Student: The site has a single acidic residue, a glutamate one helical turn from a pair of leucines. It belongs to our target, an inositol monophosphatase family protein from Streptomyces.

The target sequence is: MDGALAGTGQAQPGHDPELAKRMGSAFAAMTNSTLYVRVSVPVTHQLAQVAAGRMDLHWQFDNVRSHAAGVLLVQEAGGVVTDIEGKPWELAGESYLAAAPGVHAAALEVLSAWAVG

The starting minibinder is: MTLDELKRALKRARSSEERFRLLVAINDEAERIVREQGEEDEELYQDVAAVVDRLAARSPGDPRFTALLRGILFAIALGDEDYLEAIAEFYASR

The predicted pose of the binder on its target:
Amino acid sequence: MDGALAGTGQAQPGHDPELAKRMGSAFAAMTNSTLYVRVSVPVTHQLAQVAAGRMDLHWQFDNVRSHAAGVLLVQEAGGVVTDIEGKPWELAGESYLAAAPGVHAAALEVLSAWAVG
Amino acid sequence: MTLDELKRALKRARSSEERFRLLVAINDEAERIVREQGEEDEELYQDVAAVVDRLAARSPGDPRFTALLRGILFAIALGDEDYLEAIAEFYASR
């Protein structure tokens, strides 16, 4: 994972202190485990970058219907998408981790070790 | 019909055949807009187009999947979140 390019994009965390703590913990863990972490929106852009092989992993503590197109693209391109607990991704889910297949398990382990439940 | 009207119609469609026909119409209108106005992010568009081309080549006899892939490409090209949501509804109901 130390050469991996990671990204996330929670655009409005400042009104939810518990989300902000989760984001900070995840960011610290990923910074320790990857080449770098990008924080940006729109998150569909990061999903497209994962599908294209230009980014190795992308995670969110949120999930909305418009993310599904990017998730589909990652899955059809051979990537793996789960929630941050490792369950298969669902439209009604609350989180996701989209990653290259060789990186997904390690990224999930990083997120699980630092997750605030 | 405008792109916005077509997208709303897709969300309200009652049958798989109607959803497919509307997605094709949406994609055709979006393609015309992209050809006339360009995309918001050319690098992103090219990356997605390459992925879409590879995926379409693996399922050449699947016009519904091809329509889905075209929809993803043009929704990203336009930066149109409502279009992306309409595609998600189509994917879930196919």
């Amino acid at each position: 994972m130390d050469g991996a390019l990671a990204g996330t994009g929670q655009a409005q965390p400042g009104h939810d202190p518990e989300l902000a703590k989760r984001m900070g913990s995840a960011f610290a863990a990923m910074t320790n485990s990857t080449l770098y972490v990008r924080v940006s929106v729109p998150v569909t852009h990061q999903l497209a970058q994962v599908a294209a092989g230009r980014m190795d992993l992308h995670w969110q503590f949120d999930n909305v219907r418009s993310h599904a197109a990017g998730v589909l693209l990652v899955q059809e391109a051979g990537g793996v998408v789960t929630d941050i607990e490792g369950k298969p991704w669902e439209l009604a889910g609350e989180s996701y981790l989209a990653a290259a297949p060789g990186v997904h398990a390690a990224a999930l382990e990083v997120l699980s070790a630092w997750a605030v439940g | 019909m405008t792109l916005d009207e077509l997208k709303r119609a897709l969300k309200r469609a009652r049958s798989s055949e109607e959803r497919f026909r509307l997605l094709v119409a949406i994609n055709d209108e979006a393609e015309r807009i992209v050809r006339e106005q360009g995309e918001e992010d050319e690098e992103l568009y090219q990356d997605v187009a390459a992925v879409v081309d590879r995926l379409a080549a693996r399922s050449p006899g699947d016009p519904r999947f091809t329509a889905l892939l075209r929809g993803i490409l043009f929704a990203i090209a336009l930066g149109d979140e409502d279009y992306l949501e309409a595609i998600a509804e189509f994917y879930a109901s196919r």

Tutor: All the structures and binding effects we discuss are computed predictions, not measurements. Each trial makes one swap in the parent sequence, the best binder so far.

Student: What's the effect of L68A on binding?

Tutor: Neutral, as predicted. Leu68, on the binder's fourth helix, rests against target Leu72. Alanine has no steady contact, while binder Tyr91 gains a hydrogen bond to that glutamate, target Glu76. The leucine's bulk seems dispensable, but the parent sequence stays.

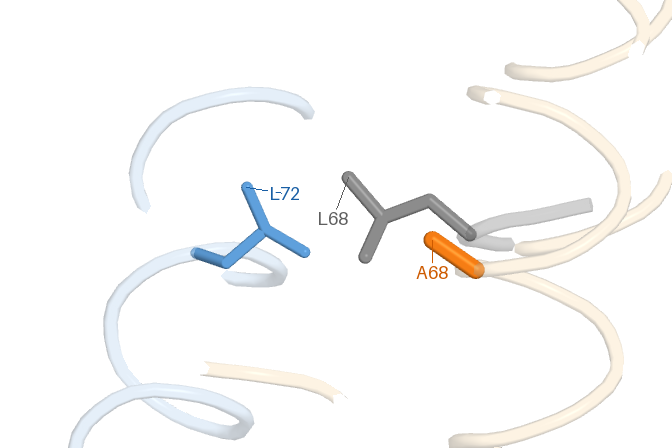
L68A beside target Leu72, with the old side chain gray, the new one orange and target residues blue. Dashes in these pictures mark polar contacts in a single prediction; the text counts only contacts that most of the models share.

Student: If L55N were the only difference from the parent sequence, would binding remain the same?

Tutor: Yes, predicted binding is about the same. On helix 3, Leu55 lies against target Glu76, and asparagine hydrogen-bonds to it instead. Binder Leu44 gains packing, while binder Arg58 and Glu81 lose hydrogen bonds, so the changes may cancel. Leucine stays.

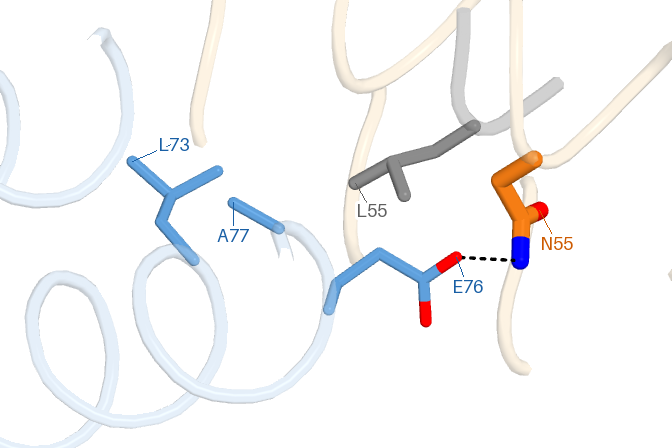
L55N with target Leu73, Glu76 and Ala77.

Student: Might you tell me whether I72K makes this a weaker binder?

Tutor: Yes, far weaker in the prediction. Ile72, on helix 4, nestles among target Ala69, Leu72 and Leu73. With lysine, the binder cannot be placed reliably, probably because burying a charge in that nonpolar patch is costly.

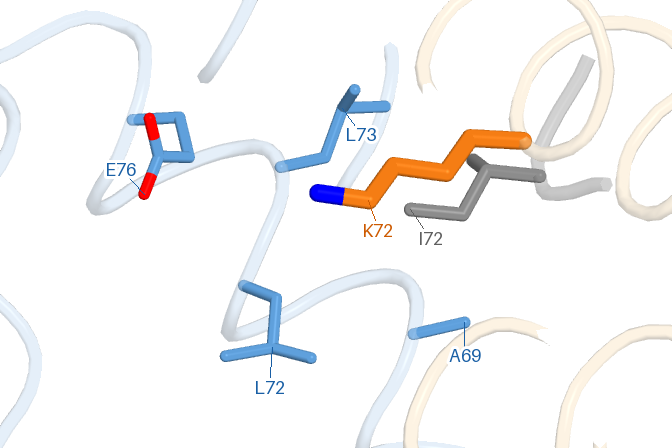
I72K with target Ala69, Leu72, Leu73 and Glu76.

Student: What does A88L do to binding?

Tutor: Negative is the prediction. Ala88, on helix 5, only grazes target Arg65 and Ala68. Leucine presses against both and against target Leu91, and binder Glu85 gains a salt bridge to Arg65. The added contact doesn't help, perhaps because leucine is too large here.

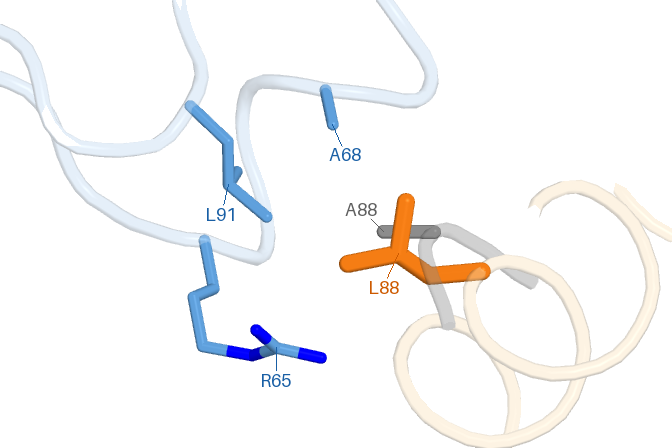
A88L with target Arg65, Ala68 and Leu91.

Student: With V52M as the only swap, would binding hold steady?

Tutor: No, it is expected to decrease. Val52, on helix 3, brushes target Leu73, and methionine finds no lasting partner on the target. So small a contact change doesn't explain the loss.

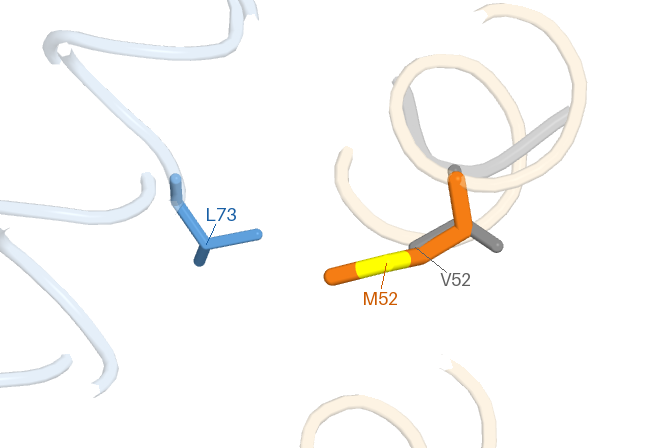
V52M beside target Leu73.

Student: I wonder whether A88V weakens the binder.

Tutor: It is predicted to be stronger, in fact, and Val88 enters the parent sequence. Where alanine grazes target Arg65 and Ala68, valine lightly meets Ala68, Leu72 and Leu91. Binder helix 3 gains packing against target Thr44, His45 and Ala77, though some polar links elsewhere go. A little extra bulk may settle the binder into a better position.

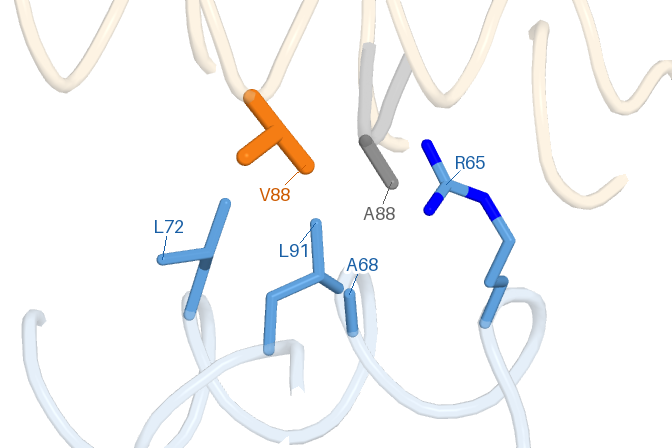
A88V with target Arg65, Ala68, Leu72 and Leu91.

Student: What's the effect of V88I?

Tutor: Negative, by prediction. Isoleucine adds one carbon and turns valine's light touches on target Ala68 and Leu91 into firm packing. As with leucine, closer contact accompanies a poorer outcome, suggesting room for only a small side chain. Valine stays.

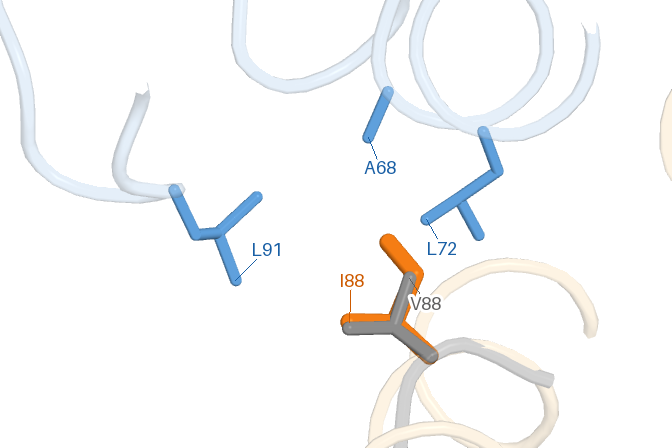
V88I with target Ala68, Leu72 and Leu91.

Student: If R54Q were the only difference, would binding stay the same?

Tutor: No, computed binding falls. The binder's Arg54, on helix 3, skims target Ala51 and Ala52. Glutamine skims Ala52 and the target's own Arg54, while binder Tyr91 gains contact with target Gln75. These contacts offer no clear cause.

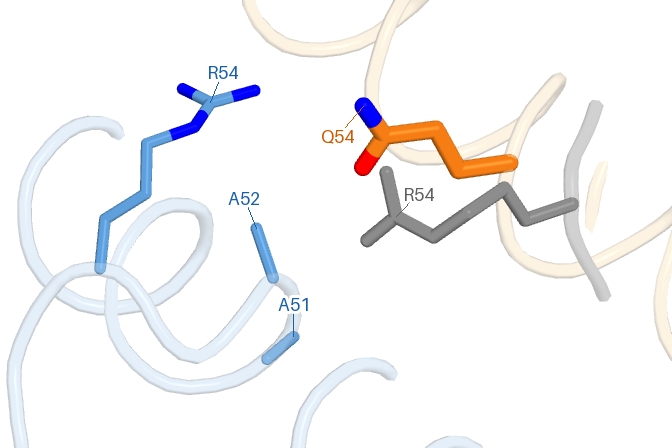
R54Q on the binder, with target Ala51, Ala52 and Arg54.

Student: Could you tell me whether D47I makes a weaker binder?

Tutor: Yes, weaker as modelled. Asp47, on helix 3, lies against target His45, hydrogen-bonds to it and forms a salt bridge with target Arg54. Isoleucine trades all that for packing against target Ala52, apparently a poor exchange. Binder Arg94 also loses its salt bridge to target Glu76.

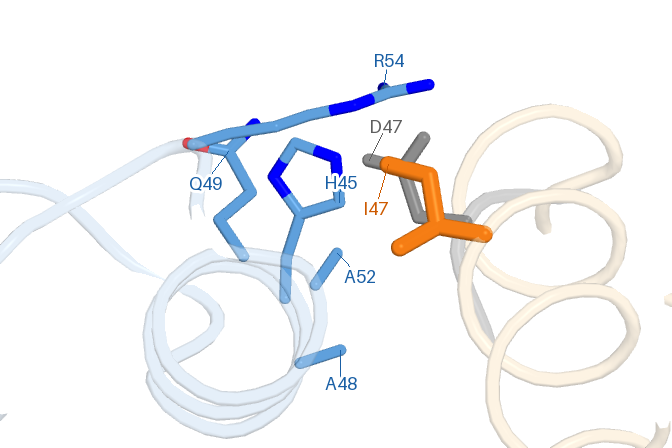
D47I with target His45, Ala48, Gln49, Ala52 and Arg54.

Student: And the effect of I72F?

Tutor: Negative, the prediction says. In this parent sequence Ile72 contacts target Ala69 and Leu73, and phenylalanine keeps only Ala69. Packing also shifts around binder Leu44, Asp47, Ile76 and Val88. The ring is nonpolar, but its flat shape probably fits less well.

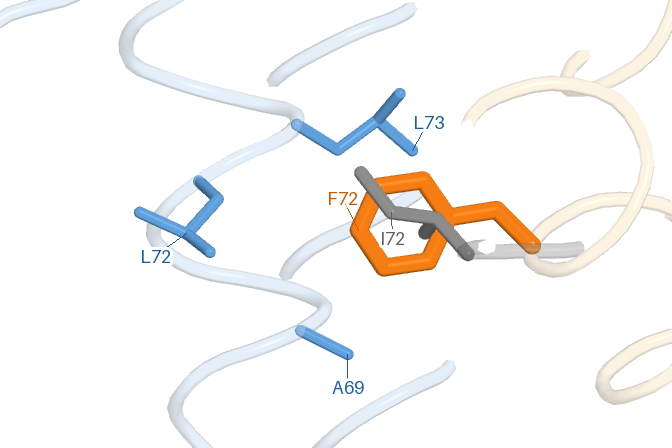
I72F with target Ala69, Leu72 and Leu73.

Student: Would binding be unchanged with R54F alone?

Tutor: No, it is predicted to decrease. Binder Arg54's faint contacts with target Ala51 and Ala52 disappear, and phenylalanine makes no steady ones. Both replacements here remove a positive charge, which may matter, though the contacts don't show how.

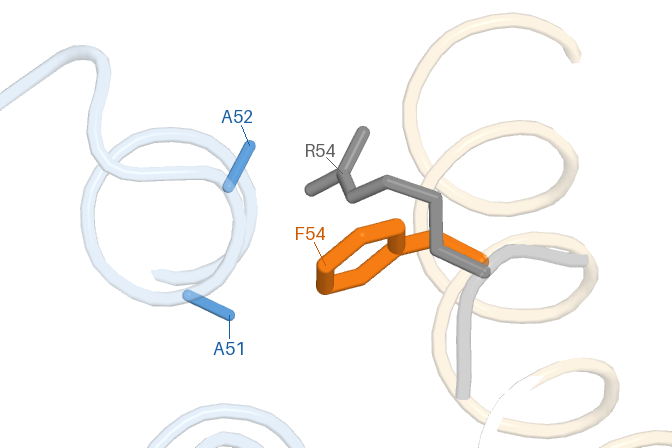
R54F with target Ala51 and Ala52.

Student: Does Y91H make this a weaker binder?

Tutor: Not weaker but stronger, as computed, so His91 joins Val88 in the parent sequence. On helix 5, tyrosine leans on target Leu72 and Glu76 and hydrogen-bonds to the latter. Histidine keeps the Leu72 packing and the hydrogen bond, and binder Glu85 gains contact with target Leu91. The smaller polar ring may fit more comfortably.

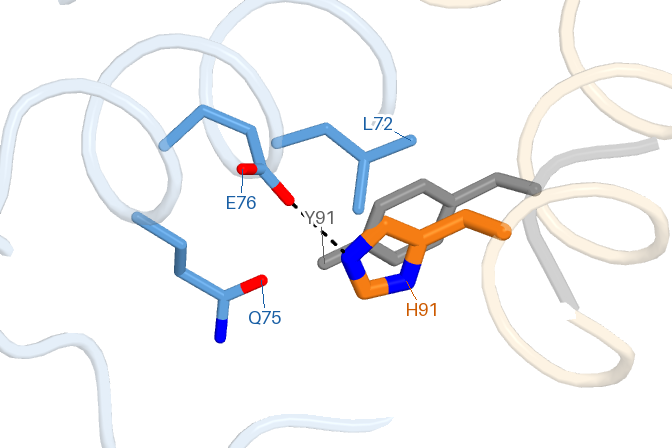
Y91H with target Leu72, Gln75 and Glu76.

Student: Briefly, what's the effect of D47A?

Tutor: Strongly negative, in the prediction. Binder Asp47 now hydrogen-bonds to target His45 and Gln49 and pairs with target Arg54. Alanine can do none of this and only just reaches target Ala52, which suggests that the polar network is an anchor.

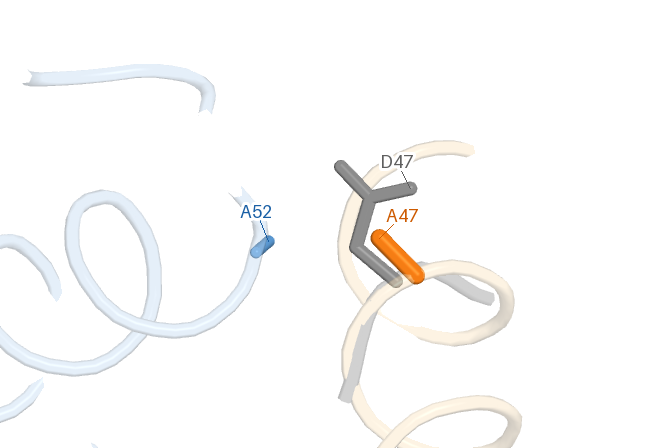
D47A near target Ala52, with the old binder laid onto the new pose.

Student: If only L68E differed from the parent sequence, would binding remain the same?

Tutor: No, predicted binding drops sharply. Binder Leu68 now rests against target Glu76, and with glutamate no dependable bound arrangement emerges. Since alanine is tolerated in the starting design, the likely trouble is placing one negative charge beside another, more than losing leucine.

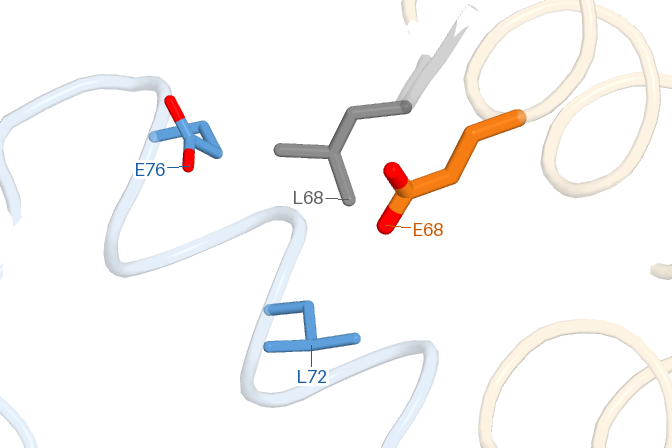
L68E with target Leu72 and Glu76.

Student: I wonder if L84I leaves the binder weaker.

Tutor: It is predicted to be far stronger, in fact, and Ile84 is carried forward. Leu84, on helix 5, sits against target Ser66 and Ala69. Isoleucine keeps both and adds Ala68. It is the same size but branches nearer the backbone, which may suit this surface of small side chains.

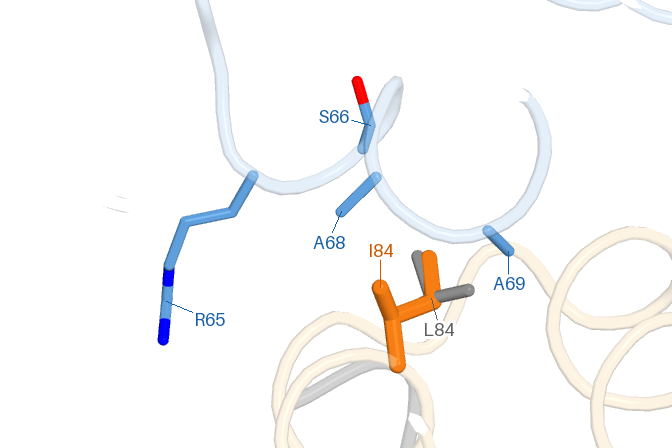
L84I with target Arg65, Ser66, Ala68 and Ala69.

Student: How would you sum up the effect of I84W?

Tutor: Very negative, as modelled. Tryptophan retains isoleucine's partners and also reaches target Arg65, but binder Glu81 loses its packing and salt bridge with that arginine. The large ring probably crowds the charged pair.

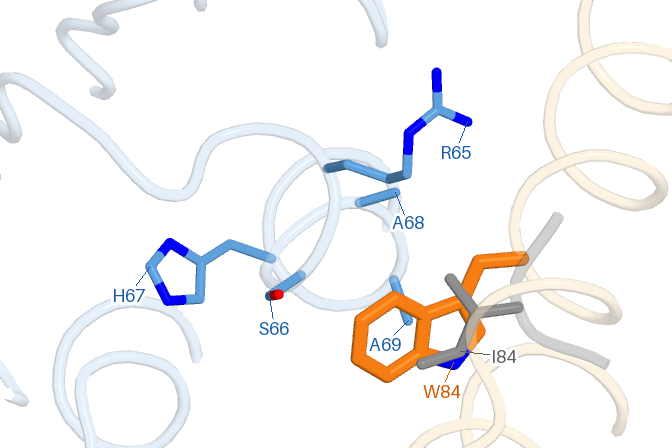
I84W with target Arg65, Ser66, His67, Ala68 and Ala69.

Student: With H91F as the sole difference, would binding stay level?

Tutor: No, it is expected to fall a long way. Phenylalanine still meets target Leu72 but cannot make histidine's hydrogen bond to target Glu76. Binder Leu68 and Glu81 lose packing too. Both tyrosine and histidine supply that bond, so it appears important.

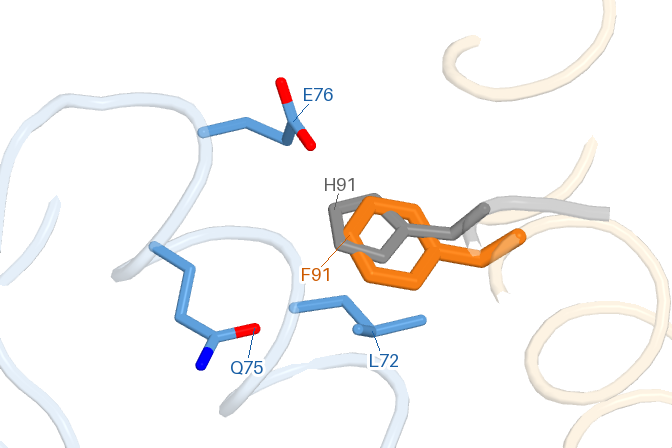
H91F with target Leu72, Gln75 and Glu76.

Student: Might D47N make this a weaker binder?

Tutor: Yes, far weaker by prediction. Asparagine resembles aspartate in shape but is uncharged. The hydrogen bonds to target His45 and Gln49 vanish, and the salt bridge to target Arg54 dwindles to a faint touch. Binder Glu81 and Asp82 also lose their bridges to target Arg65. Taken with isoleucine and alanine, this points to a need for the carboxylate itself.

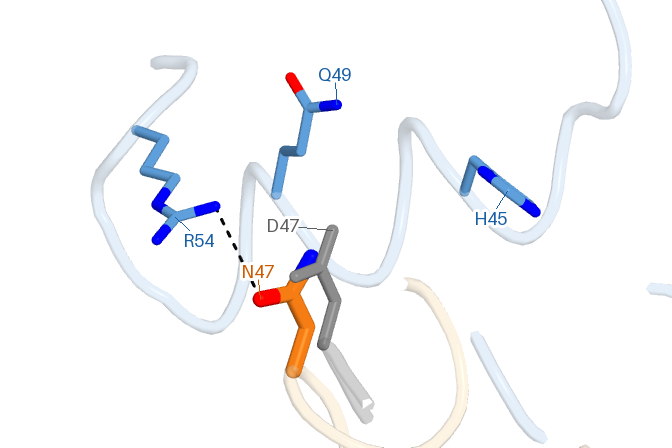
D47N with target His45, Gln49 and Arg54.

Student: Which design is best overall?

Tutor: The one carrying A88V, Y91H and L84I. It is predicted to bind far better than the starting design, and its interface is modelled with confidence.

Its sequence is: MTLDELKRALKRARSSEERFRLLVAINDEAERIVREQGEEDEELYQDVAAVVDRLAARSPGDPRFTALLRGILFAIALGDEDYIEAIVEFHASR

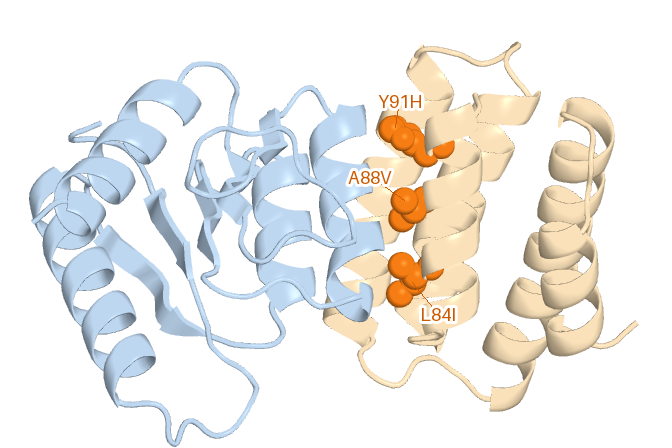
The whole final complex, with the target pale blue, the binder pale orange and the side chains that differ from the start as orange spheres.

Student: So what does this target want from a binder?

Tutor: The predictions favor a closely fitted nonpolar center with polar partners around it. Binder Ile72 covers target Ala69, Leu72 and Leu73, and binder Ile84 fits against target Ser66, Ala68 and Ala69. Isoleucine is the best residue tried at both positions, while binder position 88 does best with valine's light touch.

Around that center, they favor aspartate at binder position 47, facing target His45, Gln49 and Arg54, and a compact hydrogen-bonding ring, histidine, at binder position 91, facing target Leu72 and Glu76. Binder Glu81, Asp82 and Glu85 pair with target Arg65, though no swap tests them directly. Binder Val52 and Arg54 are also preferred, for reasons their contacts leave open.

The predictions argue against lysine at binder position 72, an acid at 68, and removing the charge at 47 or the hydrogen bond at 91. They also disfavor oversized side chains at 72, 84 and 88, even where these touch more of the target.